Editing a nanobody against Vibrio MutT

The target was the DNA mismatch repair protein MutT from Vibrio.

Target sequence: MKHLSMAVVRKNGKVLVKQRYNQAKDRVFEFPGGAVKEYESATDAAARELFDETKIERVKHSATFSAVNDLGGRTYYAIFNADDQHEAHIEDVEQQHIFQWLTPNEIPLEAFYQADVDFIKRHLLQE

Starting nanobody, numbered sequentially along the chain: DVQLVESGGGLVQPGGSLRLSCAASESIFRGYVMAWYRQGPGEQRELVAVITSSGITGYADSVKGRFTISRDNAKNMVYLLMSNLRPEDTAVYYCNRLASLPWGQGTQVTVSS

All structures and binding effects described here came from computer prediction, not from laboratory measurement.

1. The first candidate carried Y32L/T57E/S100Y. In the starting nanobody, Tyr32 in CDR1 grazed target Gln100, Thr57 in CDR2 grazed target Ile90, and Ser100 in CDR3 had no steady partner. For this variant, the interface was predicted to bind far worse. No reliable pose emerged, and the three edits could not be judged separately.

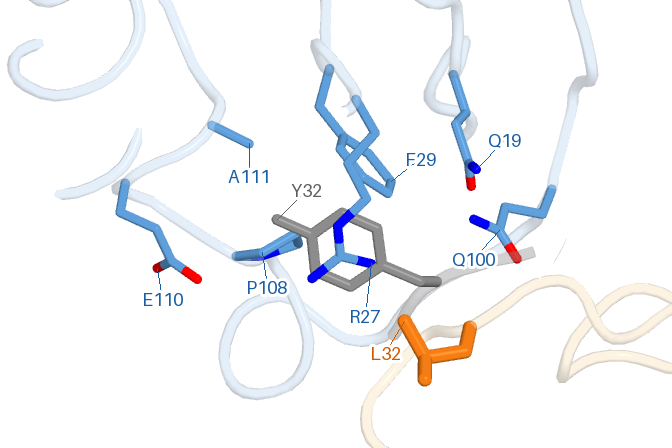
Y32L near target Gln19, Phe29 and Gln100, with the old side chain gray, the new one orange and target residues blue. Dashes in these pictures mark polar contacts in a single prediction; the discussion ignores those that don't recur across predictions.

2. Next came V33L/T52S/L101E. Val33 in CDR1 rested on target Gln100 and Thr52 in CDR2 on target Ile90, while Leu101 in CDR3 made no consistent contact. Given these edits, the model expected greatly diminished binding. It could not place the nanobody with confidence. Resizing two contact residues may have spoiled the fit, though the new charge could also have contributed.

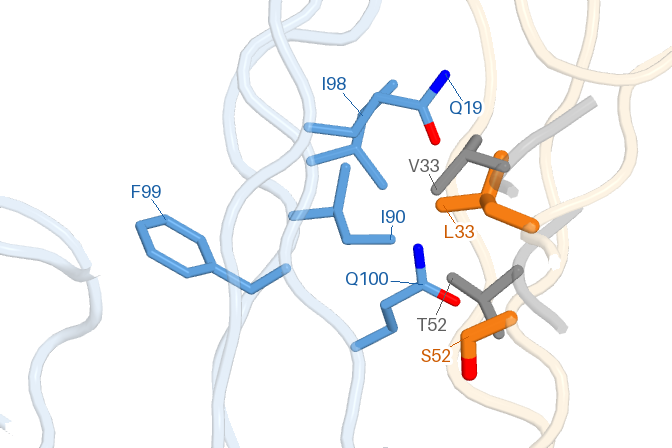
V33L and T52S near target Gln19, Ile90, Ile98 and Gln100.

3. Y32F removed just the hydroxyl from Tyr32, which had only brushed target Gln100. All told, the Y32F variant was predicted to bind the target more strongly, and it became the current lead. Phe32 nestled against target Gln19, Phe29, Pro108 and Ala111, and binder Leu98 gained a backbone-to-backbone hydrogen bond with target Asn22. Burying a hydroxyl without a partner is costly, so the bare ring probably suited this largely nonpolar patch better.

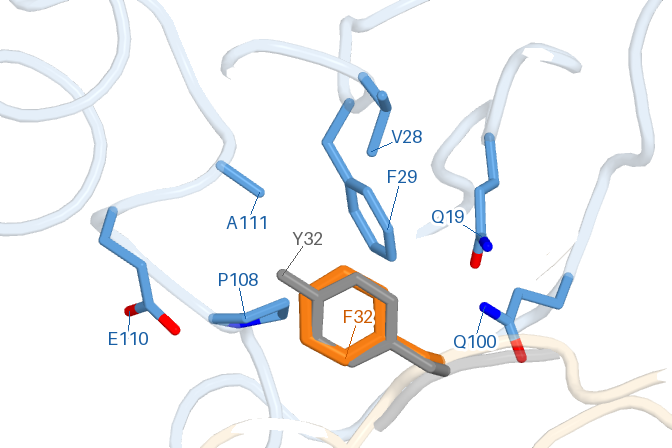
Y32F among target Gln19, Phe29, Pro108 and Ala111.

4. F32Y/G58R/L98I restored that hydroxyl and altered two other sites. Phe32 sat in its new patch, Gly58 in CDR2 skimmed target Ile90 and Val93, and Leu98 in CDR3 lay against target Gln19, Tyr21 and Ile98 while bonding to Asn22. For this variant, computed binding was far worse than for the current lead, with no trustworthy pose. The reversal presumably gave up the earlier gain, but the other edits may have added to the loss.

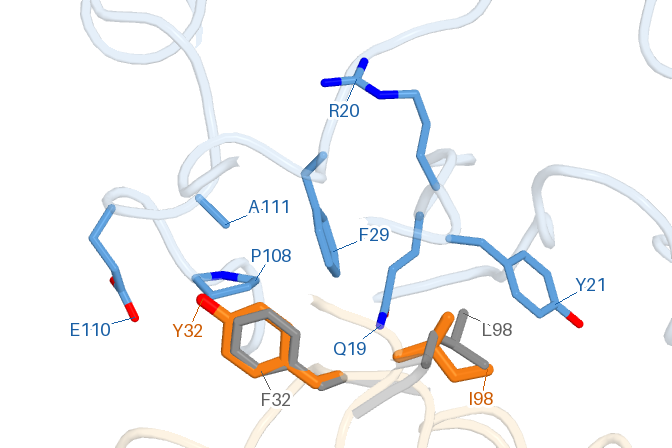
F32Y and L98I near target Gln19, Tyr21, Phe29 and Pro108.

5. In V50R/R97K/S100R, the CDR2 residue Val50 had been leaning on target Ile90 and Ile98. In CDR3, Arg97 lightly touched target Gln19, and Ser100 target Val28. Given these edits, the model expected sharply diminished binding and settled on no clear arrangement. A long, charged arginine seemed a poor match for two isoleucines, although its effect was not isolated.

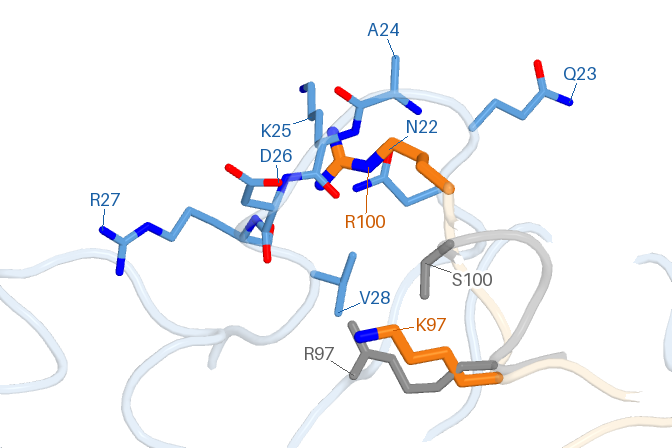
S100R and R97K near target Asn22, Lys25, Asp26 and Val28.

6. F32L replaced the ring that lay against target Gln19, Phe29, Pro108 and Ala111. All told, the F32L variant was predicted to bind much more weakly, and its placement was uncertain. Leucine is also hydrophobic, so the patch appeared to need the size or flat face of an aromatic ring as well.

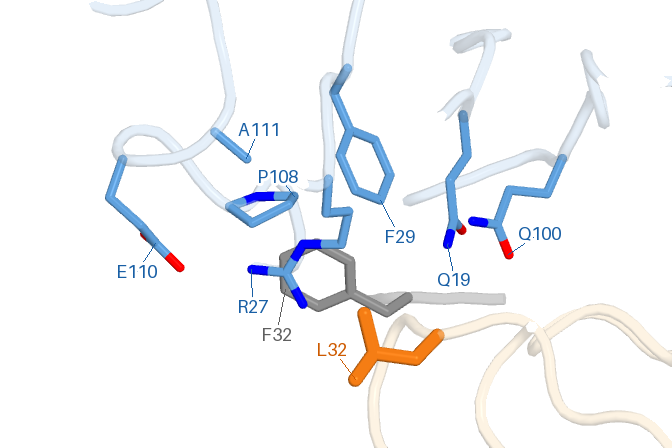
F32L near target Gln19, Phe29, Pro108 and Ala111.

7. G58N/Y59F/S100P changed three marginal contacts: Gly58 with target Ile90 and Val93, its CDR2 neighbor Tyr59 with target Val93, and Ser100 with target Val28. For this variant, the interface was predicted to bind better, and it became the current lead, with Phe32 retained. Asn58 now pressed on target Ile90 and Val93, Pro100 met target Ala24, Lys25 and Asp26, and Phe59 remained peripheral. The backbones of binder Arg97 and Leu98 gained hydrogen bonds to target Gln19, and binder Ala99 reached target Val28. In exchange, Phe32 and Leu98 stopped packing against target Gln19, and the bond to target Asn22 disappeared. Proline may have steadied CDR3 while asparagine filled a gap, but no single edit could be credited.

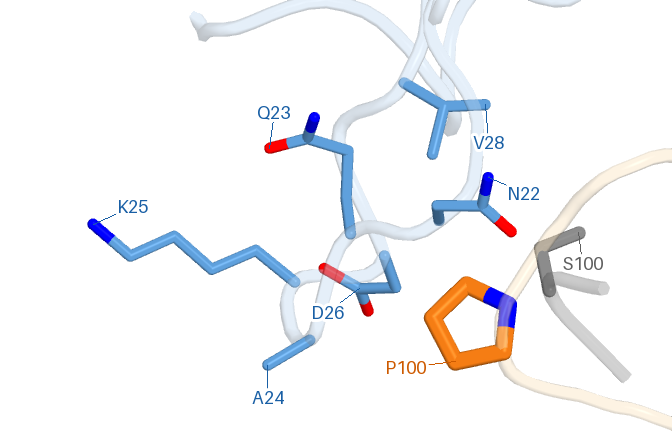
S100P beside target Ala24, Lys25, Asp26 and Val28.

8. G31L/V50E/N58Y followed. Gly31 in CDR1 made a backbone hydrogen bond to target Gln100, Val50 rested on target Ile98, and Asn58 on target Ile90 and Val93. Given these edits, the model expected greatly diminished binding and offered no dependable pose. Added bulk at two sites and a charge facing a nonpolar residue were all plausible causes.

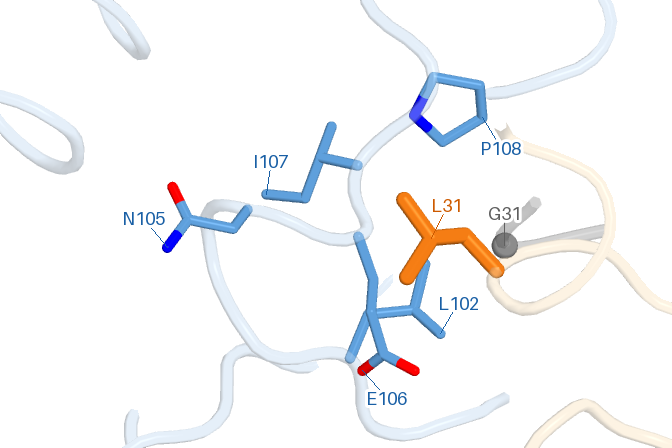
G31L near target Leu102, Asn105, Glu106 and Pro108.

9. L98P altered the CDR3 leucine that lay on target Tyr21 and hydrogen-bonded through its backbone to target Gln19. All told, the L98P variant was predicted to bind far more weakly, with no convincing pose. Proline lacks a backbone NH and restricts the chain, so it may have disrupted the bonding geometry while offering target Tyr21 less side chain.

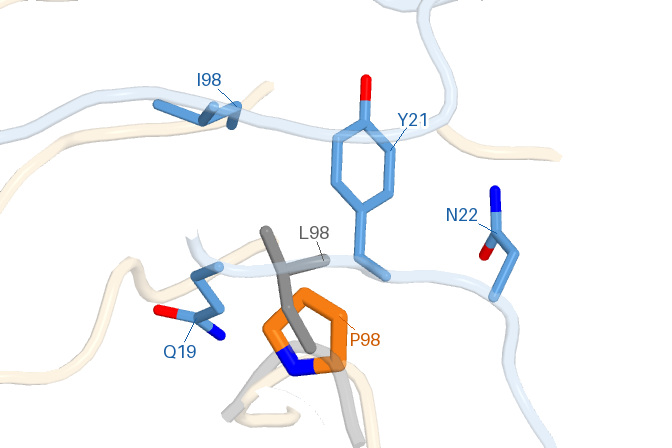
L98P near target Gln19, Tyr21, Asn22 and Ile98.

10. G31N added a polar side chain to Gly31, whose backbone bonded to target Gln100. For the G31N variant, modelled binding was far worse. Asn31 kept that bond, but two others vanished, one from binder Arg30 to the backbone of target Asn105 and one from binder Ser53 to target Glu106. Making room for a side chain probably shifted the nanobody away from this short target helix.

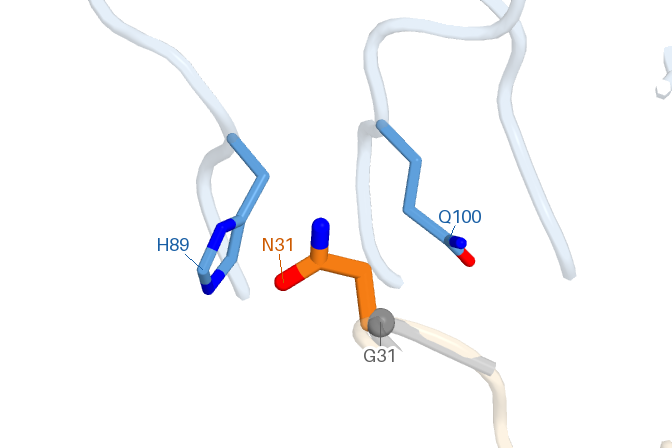
G31N with target His89 and Gln100.

11. T52S took a methyl group from Thr52, which in the current lead sat against target Gln100. Given T52S, the model expected severely diminished binding and found no secure placement. Serine kept the hydroxyl, which suggested that the methyl mattered, either for packing or for holding CDR2 in shape.

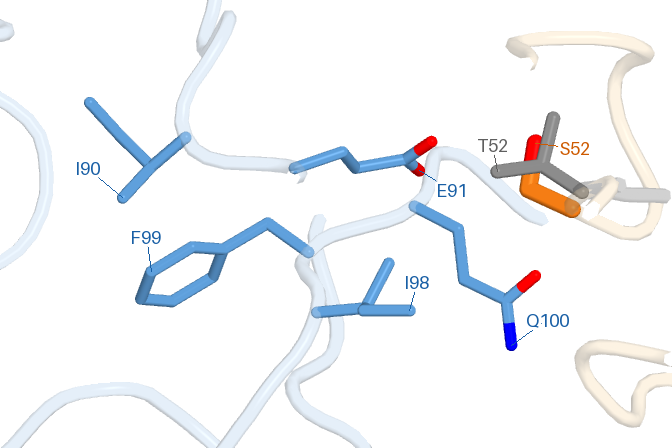
T52S near target Ile90, Ile98 and Gln100.

12. V33T changed a well-connected residue: Val33 touched target Gln19, Ile98 and Gln100, and its backbone hydrogen-bonded to Gln19. All told, the V33T variant was predicted to bind much more weakly, and its pose was unresolved. Threonine has nearly the shape of valine, so the likely problem was a hydroxyl where a nonpolar methyl had been.

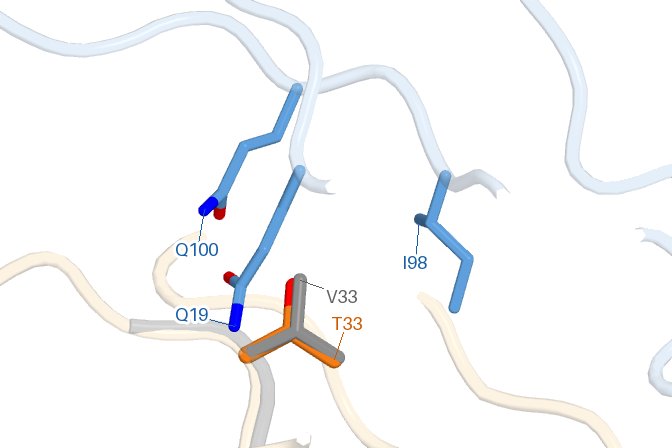
V33T near target Gln19, Ile98 and Gln100.

13. L98F put an aromatic ring in place of the leucine that contacted target Tyr21 and bonded to target Gln19. For the L98F variant, predicted binding was about the same, so the current lead stayed. Phe98 kept the backbone bond and spread across target Gln19, Tyr21, Gln96 and Ile98. However, the binder's framework residue Leu47 lost target Tyr21, and binder Pro100 lost target Ala24 and Lys25. The gains and losses apparently cancelled.

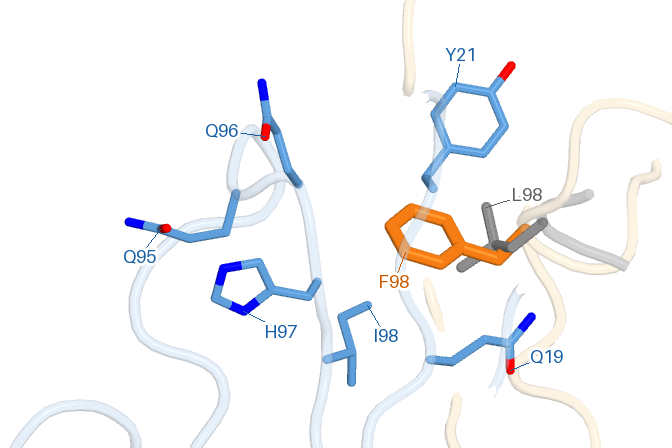
L98F among target Gln19, Tyr21, Gln96 and Ile98.

14. G31L now appeared alone, replacing the glycine bonded to target Gln100. Given G31L, the model expected greatly diminished binding and could not dock the nanobody reliably. Both a polar and a nonpolar side chain had now fared badly here, suggesting that the site needed glycine's small size or backbone freedom.

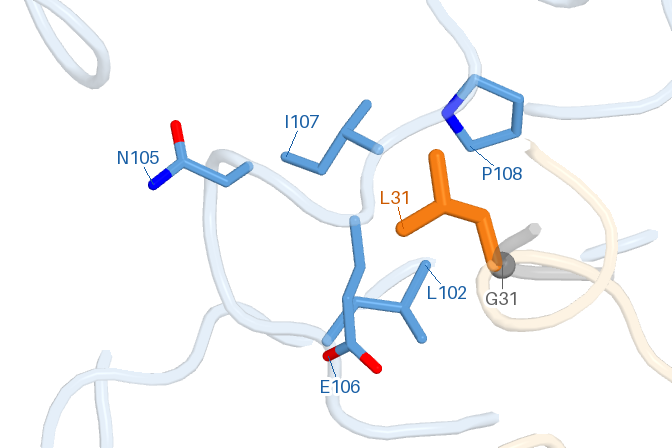
G31L beside target Leu102, Asn105, Glu106 and Ile107.

15. V50I/I56Y/L98A enlarged two CDR2 residues and trimmed one in CDR3. Val50 had touched target Ile98, Ile56 target Ile90, and Leu98 target Tyr21, alongside its backbone bond to target Gln19. All told, this variant was predicted to bind far more weakly, with no credible pose. Crowding at CDR2 or lost packing at CDR3 could each have been responsible.

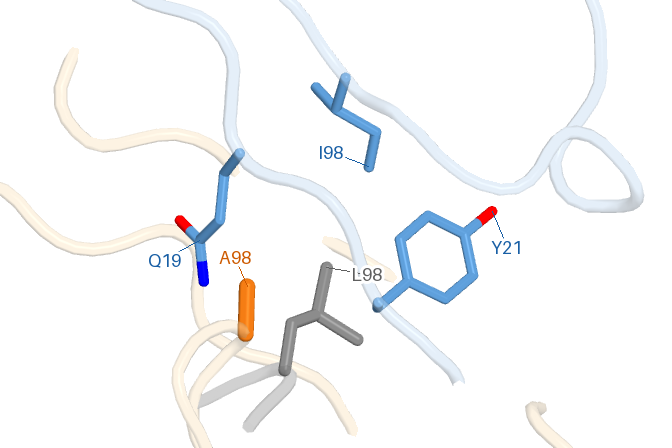
L98A near target Gln19, Tyr21 and Ile98.

16. A99L enlarged the small CDR3 residue resting on target Val28. For the A99L variant, the interface was computed to bind far worse, and the model did not settle on a complex. Leucine matched valine chemically, so lack of room was the likelier explanation.

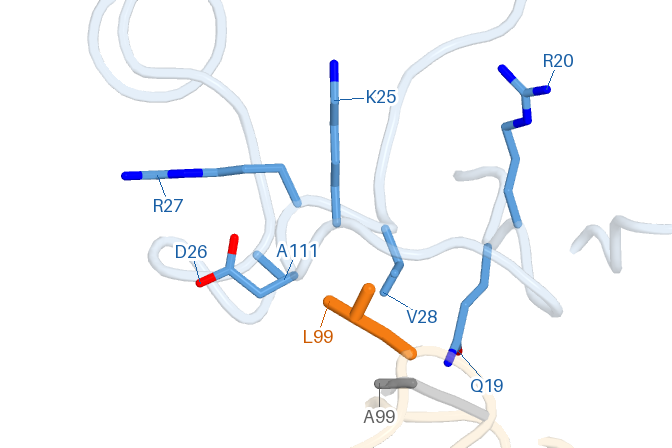
A99L near target Gln19, Asp26, Arg27 and Val28.

17. V33L, this time alone, lengthened the valine lying against target Gln19, Ile98 and Gln100 and bonded to Gln19. Given V33L, the model expected sharply diminished binding and left the pose in doubt. Together with the threonine result, this implied that the site required both valine's compact shape and its nonpolar surface.

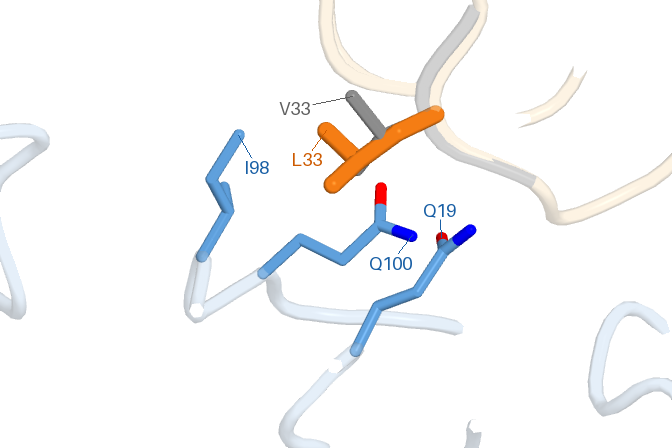
V33L beside target Gln19, Ile98 and Gln100.

18. F32D substituted a carboxylate for the ring lying on target Phe29, Pro108 and Ala111. All told, the F32D variant was predicted to bind much more weakly, with no reliable placement. Aspartate probably both underfilled the patch and paid a price for bringing a charge against nonpolar residues.

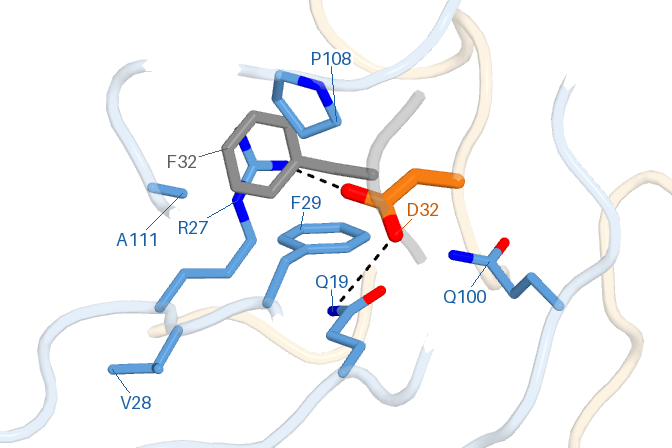
F32D near target Phe29, Pro108 and Ala111.

The best design overall was candidate 7, carrying Y32F/G58N/Y59F/S100P relative to the start. It was predicted to bind far better than the starting nanobody, although its modelled interface was only moderately confident.

Final sequence: DVQLVESGGGLVQPGGSLRLSCAASESIFRGFVMAWYRQGPGEQRELVAVITSSGITNFADSVKGRFTISRDNAKNMVYLLMSNLRPEDTAVYYCNRLAPLPWGQGTQVTVSS

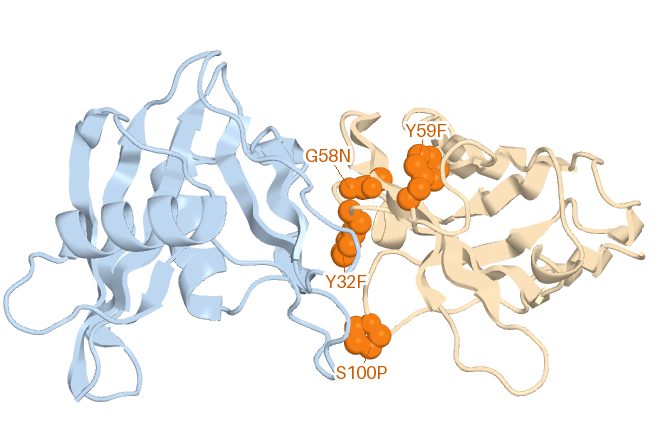
The whole final complex, with the target pale blue, the binder pale orange and the side chains that differ from the start as orange spheres.

For this target, the predictions favored a closely fitted CDR1. Binder position 32 did best with phenylalanine on target Phe29, Pro108 and Ala111; tyrosine was poorer, and leucine and aspartate were heavily penalized. Position 33 called for a compact, nonpolar valine against target Gln19, Ile98 and Gln100. Position 31 favored glycine, with the nearby hydrogen bonds from binder Arg30 to target Asn105 and from binder Ser53 to target Glu106 intact.

In CDR2, the predictions preferred threonine to serine at position 52, against target Gln100. Val50, Ile56 and Asn58 covered target Ile98, Ile90 and Val93, though these positions were only edited in combinations. In CDR3, position 98 accepted leucine or phenylalanine beside target Tyr21, and position 99 favored a small alanine against target Val28. Pro100, lying along target Ala24 to Asp26, belonged to a favorable set of edits.

Backbone hydrogen bonds also ran through the interface, from binder positions 33, 97 and 98 to target Gln19 and from 31 and 53 to target Gln100. The predictions argued for preserving that geometry, and for avoiding proline at 98, extra bulk at 31, 33 or 99, and polar or charged groups at 32 and 33.